A binder for this site must accommodate two kinds of chemistry in a small space: aromatic rings, which generally favor burial, and lysine and glutamate side chains, whose charges need water or a polar partner. The site spans helices and loops of a Bacillales protein, the transposase putative helix-turn-helix domain-containing protein, and the binder is a nanobody (VHH). All structures here are models, and every effect on binding comes from calculation rather than experiment.

Target sequence: MKRAYLIEIKPTTEQISKIRQTIGVCRYIYNLYISKNKEVYESEGKFLSGYDFSKWLNNIHTKECDQWIKEVSSKAVKQAIMNGDKAFKRFFKGLSKFPRYKKRRSNM

Starting nanobody: EVQLVESGGGLVQPGRSLTLSCAASGFTISRNYMGWYRQAPGKQRELVAAIWNENTEYADSVKGRFTISRDNAKNSIYLQMNSLRPEDTALYYCAALSKRSYSFYWGQGTQVTVSS

Structure prediction before any mutation:
Amino acid sequence: MKRAYLIEIKPTTEQISKIRQTIGVCRYIYNLYISKNKEVYESEGKFLSGYDFSKWLNNIHTKECDQWIKEVSSKAVKQAIMNGDKAFKRFFKGLSKFPRYKKRRSNM
Amino acid sequence: EVQLVESGGGLVQPGRSLTLSCAASGFTISRNYMGWYRQAPGKQRELVAAIWNENTEYADSVKGRFTISRDNAKNSIYLQMNSLRPEDTALYYCAALSKRSYSFYWGQGTQVTVSS
């Protein structure tokens, strides 16, 4: 069934705030993945896959800090991790430069 | 100054073997991500084999035929290429991932041509 009622949903003030929160979370997680990989490469000479980073994020990092990540959409977090994983894969294939941090610019 | 110098390329018949060497200077290769890449005319550069720490990775097209290795005493990596095929014809580059800039250092490349 296609969306049987393609209801135009006008977001409330609360929904707009949650959407912005989700966008910020995705940017944060993506940047954290980049930072974590820089750290492990410098210290251990290795890189984490998206799966490895997800395990670290959920099992170690969020037990010590950033506990709020457990309360946001797991789909949004997984998408951010997948985007980071794709960026690193392109880099190691020689198709792109090292992944760059995402910035919060004019469309915050 | 970081330098990577490849050698060992040449013209060989299908089914034969070659060993490529990459000598590094200006840094110590142990624990650095090092790799062999190749580029055929008109195609994008592709990863062939990589070595970092205790790990290796290979392109599907070369698994079982190519072997990457590292000699820390000679500060060099090698690519043993067995059962060479015409589609292995390419310019082969040694690469190292800089821990400072997070960019690859590239060698000049060594040509491998597999033809009857």

Numbering runs sequentially along each chain and follows no antibody scheme. Initially, binder Y33 in CDR1 and L97, K99 and Y102 in CDR3 surround target Y41. Binder F104 meets target F91, W52 in CDR2 lies against target K46, and framework Y37 hydrogen-bonds to the backbone of target F92. Each step mutates the parent sequence, meaning the best nanobody so far, and is judged against it.

## Step 1: N32R

The CDR1 mutation N32R is predicted to be harmless, with no clear benefit. Asparagine only grazes target Y41, and arginine does the same, suggesting that this peripheral position has room for a longer, charged side chain. The parent sequence is unchanged.

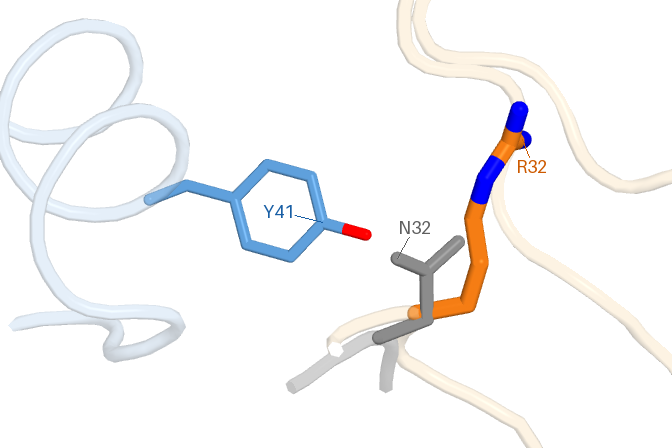
N32R beside target Y41, with the old side chain in gray, the new one in orange and the target in blue. Here and below, any dashes link polar atoms that lie close in one sampled model; the text follows the consensus of the predictions, so the two can differ.

## Step 2: K99M and F104S

Together, K99M and F104S in CDR3 are predicted to weaken binding and are not kept. In the parent sequence, the lysine rests against target Y41 and the phenylalanine against target F91. The variant cannot be placed reliably. Loss of the aromatic contact is a plausible cause, but the pair does not separate the two effects.

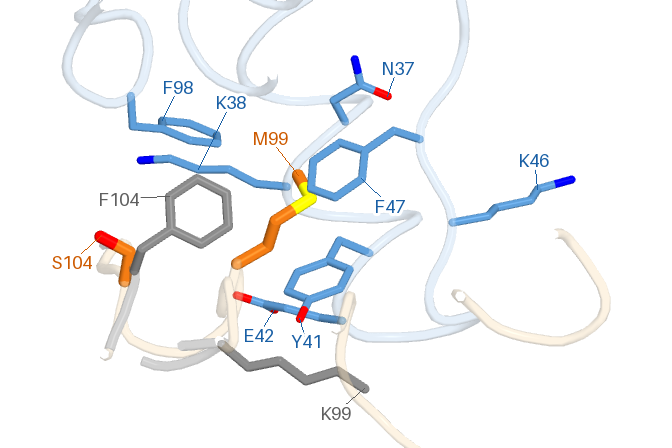
K99M and F104S, overlaid on the parent pose, near target K38, Y41, E42 and F98.

## Step 3: Y33H and L97R

With Y33H and L97R, predicted affinity falls sharply, so the parent sequence stands. Both original residues contact target Y41 and make backbone hydrogen bonds to it; Y33 also reaches target F92, and L97 target F47 and F91. No dependable arrangement emerges for the variant. A smaller, more polar ring and a positive charge probably suit this aromatic cluster poorly.

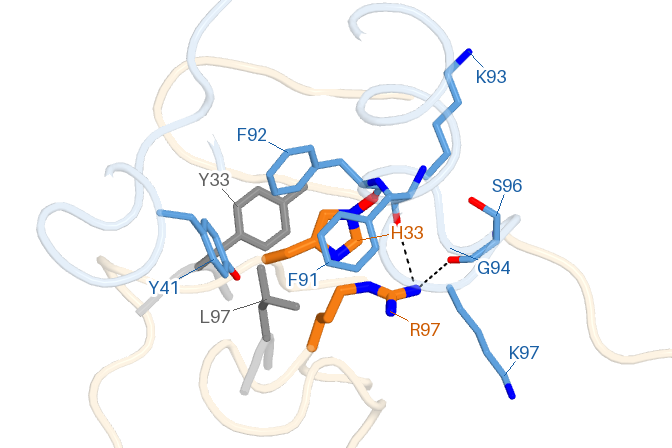
Y33H and L97R with target Y41, F91, F92 and nearby residues.

## Step 4: N53S

N53S, in CDR2, is predicted to strengthen binding. The asparagine makes only glancing contact with target E44 and G45, whereas serine settles against K46 in the target loop. The shorter side chain may allow a closer fit there. N53S becomes part of the parent sequence.

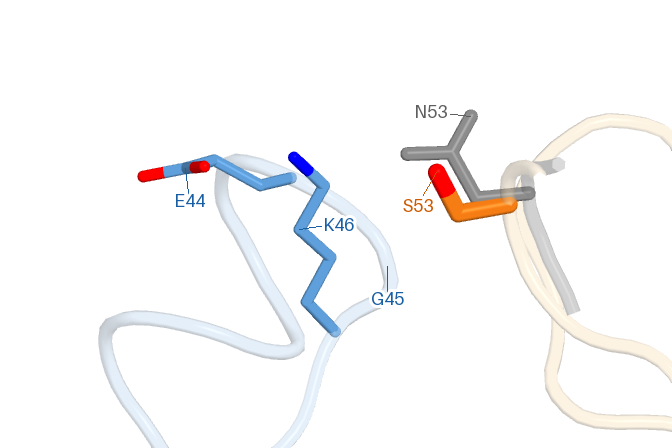
N53S beside target E44, G45 and K46.

## Step 5: Y102Q and F104L

The CDR3 pair Y102Q and F104L is predicted to be severely damaging and is discarded. Binder Y102 lies against target K38, Y41, E42 and F98 and hydrogen-bonds to E42, while binder F104 covers target F91. The variant's placement is uncertain, but removing both rings plausibly sacrifices broad surfaces that glutamine and leucine cannot replace.

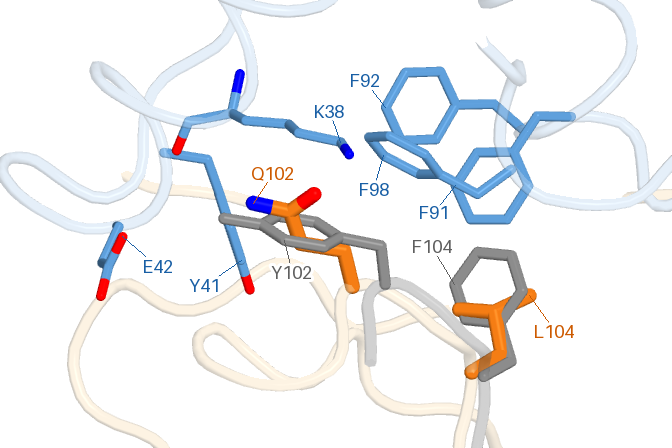
Y102Q and F104L with target K38, Y41, E42, F91, F92 and F98.

## Step 6: S98Y and F104K

The modelled interaction gets much weaker with S98Y and F104K, and neither is retained. Binder S98 in CDR3 scarcely reaches target Y41, whereas binder F104 has a nonpolar partner in target F91. Without a trustworthy model of the variant, crowding by tyrosine and an unfavorable charge beside that partner both remain possible explanations.

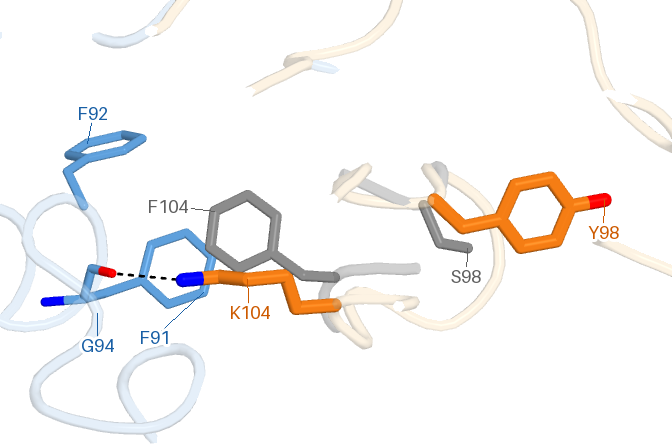
S98Y and F104K with target F91, F92 and G94.

## Step 7: N32L and Y102R

Combining N32L with Y102R is predicted to be harmful. Leucine loses the hydrogen bond that N32 makes to target Y41 in the current parent sequence. Arginine still contacts target K38 and F98, but gives up target Y41 and E42 and brings its positive charge close to that of K38, which may be repulsive. Binder S53 also trades its contact with target K46 for a hydrogen bond to the target G45 backbone. The pair is dropped.

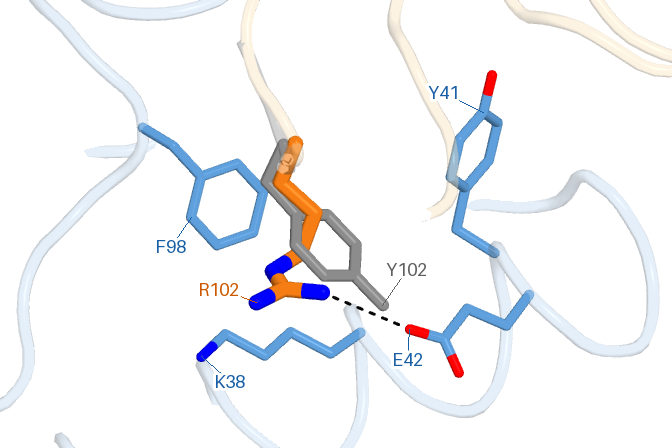
Y102R among target K38, Y41, E42 and F98.

## Step 8: Y33M and L97E

Y33M with L97E is predicted to weaken binding greatly and is not carried forward. Between them, the original side chains contact target Y41, F47, F91 and F92; the new contacts cannot be assigned with confidence. Burying glutamate among these rings would probably be costly, and methionine lacks the flat face of tyrosine.

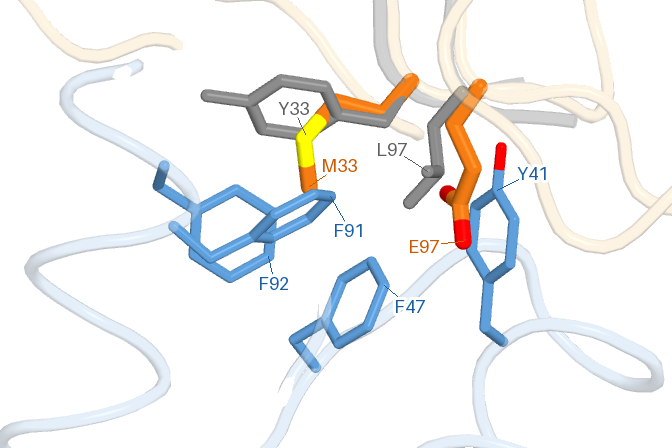
Y33M and L97E, overlaid on the parent pose, with target Y41, F47, F91 and F92.

## Step 9: L97W

Predicted affinity falls steeply with L97W alone. Leucine fits among target Y41, F47 and F91, but the tryptophan variant has no reliable bound model. Because both residues are hydrophobic, the likely difficulty is size or shape, with too little room for an indole ring. The parent sequence keeps leucine.

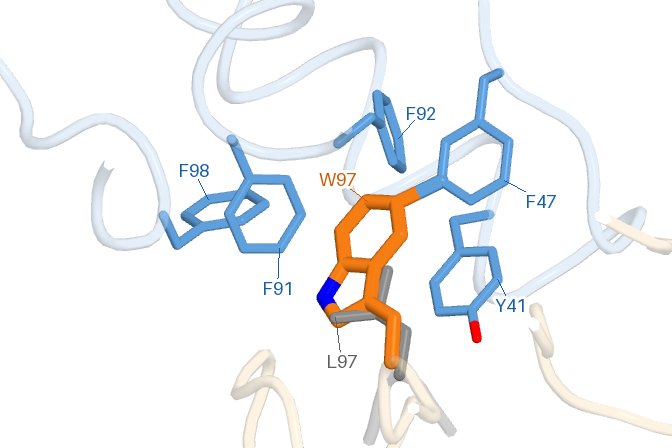
L97W among target Y41, F47, F91, F92 and F98.

## Step 10: L97F and K99H

L97F and K99H together are predicted to be very harmful and are set aside. They replace the leucine within the target's aromatic cluster and a lysine that now lies along target Y41 and E42. The resulting geometry is unresolved. The outcome agrees with limited space at binder position 97, although histidine may contribute.

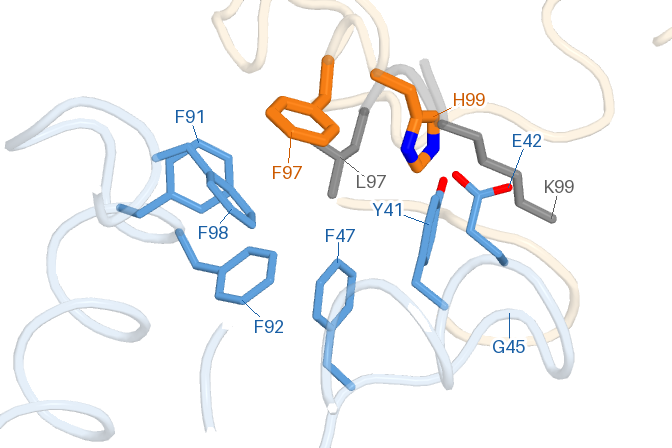
L97F and K99H near target Y41, E42, F47 and F91.

## Step 11: F104S

On its own, F104S is predicted to be highly damaging. Serine hardly reaches target F91, which the phenyl ring covered, and binder S53 loses contact with target K46. New contacts from binder Y37 to target G94 and from binder L97 to target F98 evidently do not compensate. This single mutation shows that F104 matters in the model, probably through ring-to-ring packing, and phenylalanine stays.

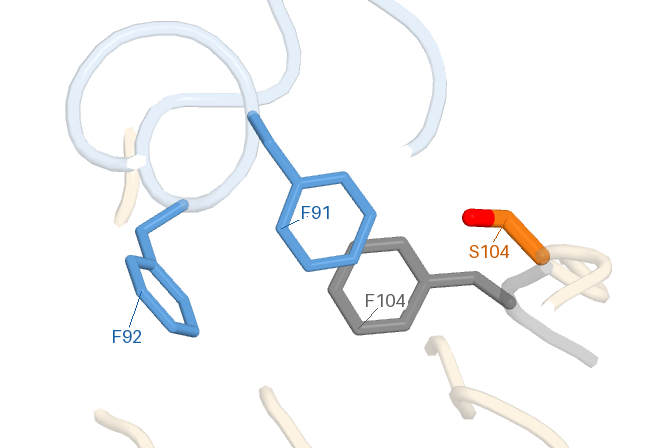
F104S beside target F91 and F92.

## Step 12: R31H

R31H in CDR1 is predicted to be tolerated, with about the same affinity. Arginine contacts target E44 and hydrogen-bonds to the backbone of target S43, while histidine merely brushes target Y41 and G45. The lost interactions may be worth little because water competes for them. The parent sequence retains R31.

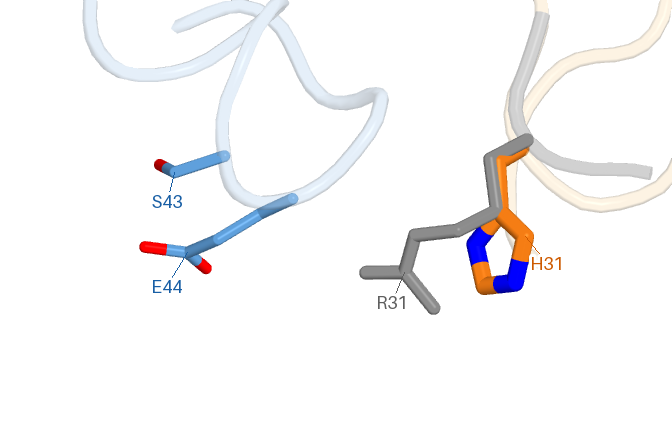
R31H beside target S43 and E44.

## Step 13: Y33V and Y102Q

When Y33V accompanies Y102Q, the modelled interaction gets far weaker, and the pair is rejected. Both tyrosines flank target Y41, with binder Y33 extending to target F92 and binder Y102 to target K38, E42 and F98. The variant cannot be positioned with confidence, but its smaller side chains would presumably leave much of that surface uncovered.

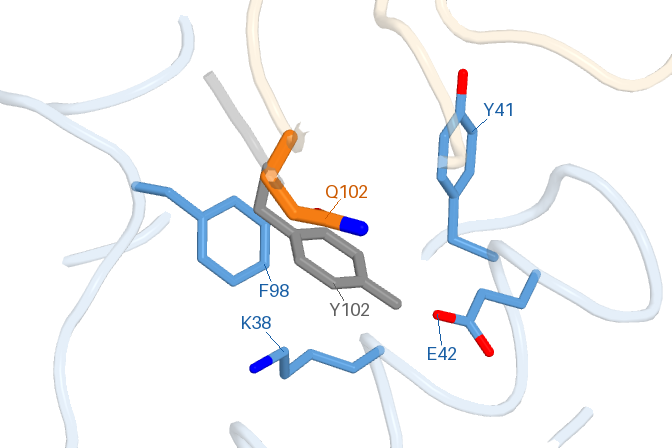
Y102Q with target K38, Y41, E42 and F98.

## Step 14: L97I

L97I is predicted to be advantageous. Isoleucine preserves the backbone hydrogen bond to target Y41 and the contacts with target Y41, F47 and F91, and it additionally reaches target F92. Moving the branch point closer to the backbone apparently improves the fit without adding volume. L97I joins N53S in the parent sequence.

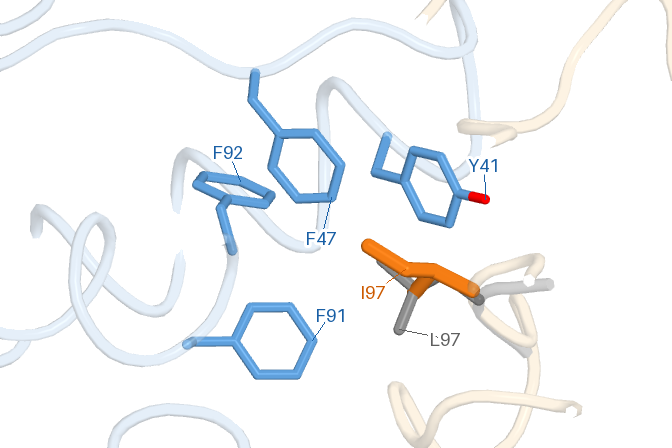
L97I among target Y41, F47, F91 and F92.

## Step 15: N32R and Y102F

With N32R and Y102F, predicted affinity rises, and both enter the parent sequence. Phenylalanine keeps the contacts with target K38, Y41, E42 and F98 but loses the hydrogen bond to E42. Hydrogen bonds from binder positions 32 and 99 to target Y41 also disappear, so the contacts do not explain the gain. Since N32R was neutral in an earlier background, Y102F is the likelier contributor, perhaps because no hydroxyl has to shed its water.

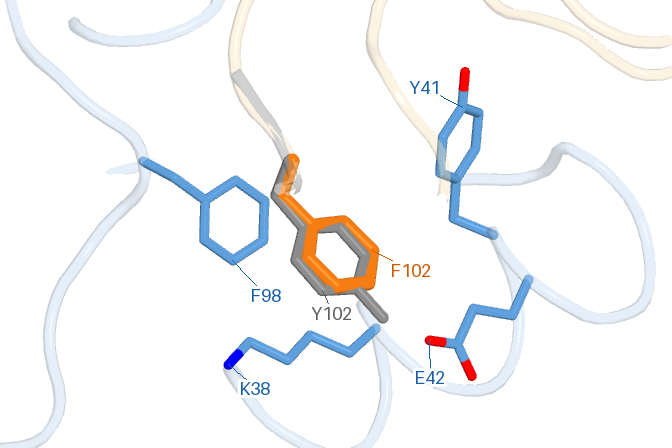
Y102F among target K38, Y41, E42 and F98.

## Step 16: F102D and F104Y

F102D plus F104Y is predicted to weaken binding drastically, leaving the parent sequence as it is. Aspartate removes the ring that spans target K38, Y41, E42 and F98 and could be repelled by E42. Tyrosine adds a hydroxyl to the ring facing target F91. The complex is too uncertain to show which change matters more.

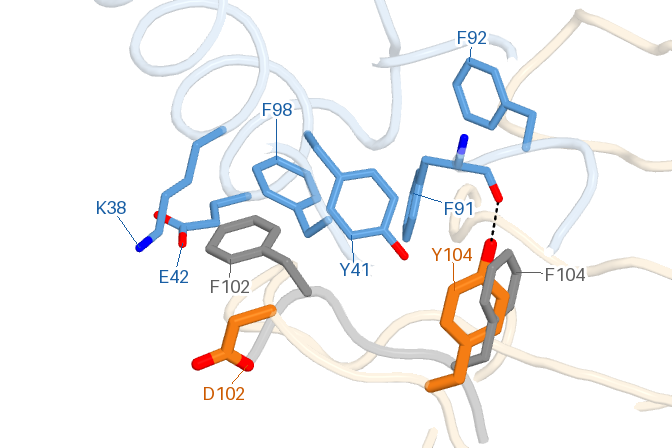
F102D and F104Y with target K38, Y41, E42, F91, F92 and F98.

## Step 17: S98H and F102K

Predicted affinity falls with S98H and F102K, which are not adopted. Histidine, like serine, only skims target Y41. Lysine maintains contact with target K38, Y41 and F98 and forms a salt bridge with target E42, but binder S53 and K99 lose their packing against target K46 and Y41, respectively. The charge pair seems insufficient to offset these losses and the missing ring.

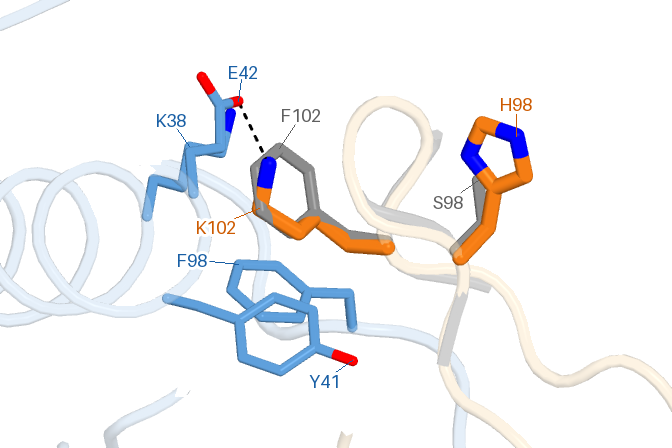
S98H and F102K with target K38, Y41, E42 and F98.

## Step 18: R31N

R31N leaves predicted affinity essentially level. Arginine's contact with target E44 gives way to faint contacts with target Y41, S43, E44 and G45, while binder K99 gains hydrogen bonds to the backbone of target Y41 and E42. As with histidine, position 31 appears permissive, and R31 remains in the parent sequence.

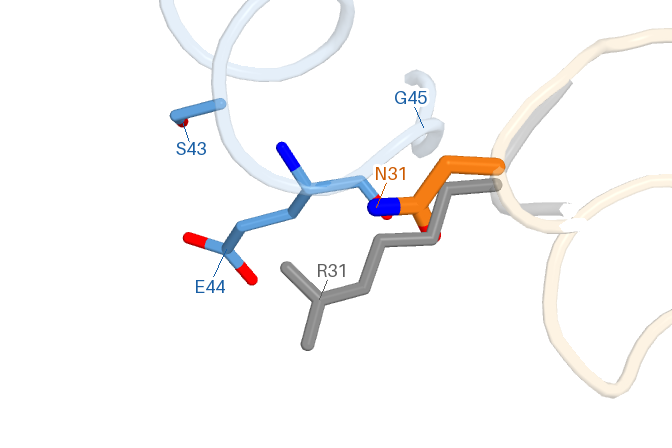
R31N beside target S43, E44 and G45.

## Step 19: Y33F and F102W

The combination of Y33F and F102W is predicted to be strongly damaging and is not kept. Binder F33 retains the backbone hydrogen bond to target Y41 and contacts with target F47 and F92, but no longer lies against Y41. Tryptophan keeps the partners of binder F102 and adds target F47. These modest changes do not readily explain so large a loss, though altered packing around target Y41 may play a part.

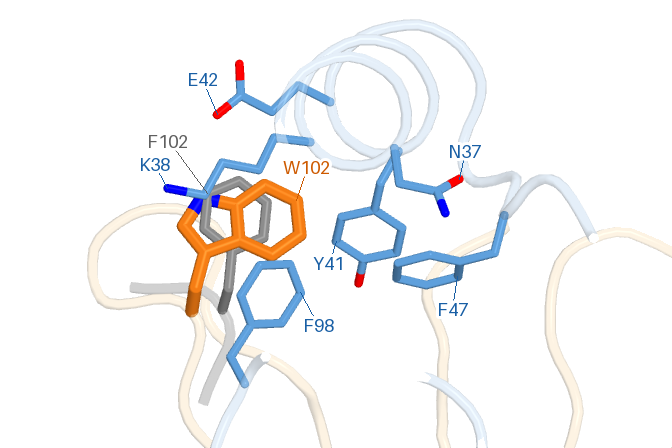
F102W near target K38, Y41, E42, F47 and F98.

## The resulting design and the site's preferences

The best design in the series carries N32R, N53S, L97I and Y102F. It is predicted to bind far more strongly than the starting nanobody, and its interface is modelled with confidence.

Final nanobody: EVQLVESGGGLVQPGRSLTLSCAASGFTISRRYMGWYRQAPGKQRELVAAIWSENTEYADSVKGRFTISRDNAKNSIYLQMNSLRPEDTALYYCAAISKRSFSFYWGQGTQVTVSS

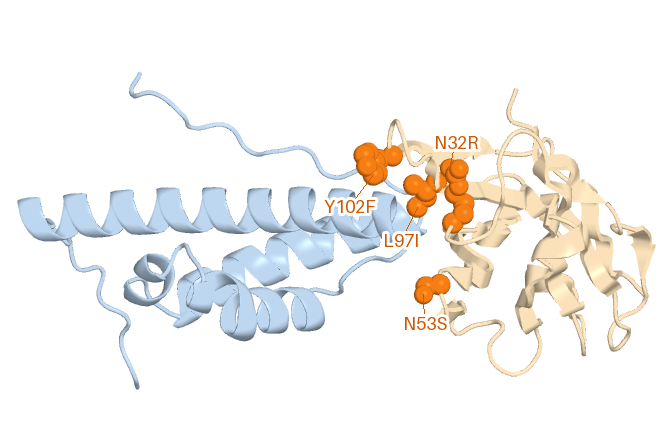
The whole final complex, with the target in pale blue, the binder in pale orange and side chains that differ from the start as orange spheres.

The predictions favor a closely fitted, largely nonpolar surface around target Y41 and the neighboring F47, F91, F92 and F98, carried by binder positions 33, 97, 102 and 104. Position 97 does best with a medium-sized aliphatic side chain, isoleucine ahead of leucine, and position 104 with phenylalanine against target F91. Tyrosine at 33 and phenylalanine at 102 are also favored, although these positions are varied only in double mutants.

Around this core, the models prefer serine to asparagine at binder position 53, beside target K46. Binder K99 lies along target Y41 and E42, and binder Y37 hydrogen-bonds to the target F92 backbone, but neither contribution is tested alone. Binder position 31 accepts several polar residues, and position 32 accepts arginine.

The predictions argue most directly against tryptophan at binder position 97 and serine at 104. They also disfavor every combination tried that replaces Y33 or puts a charge at 97, 102 or 104, even when a salt bridge forms. At this site, a nonpolar side chain of suitable size and shape appears to count for more than an added polar contact.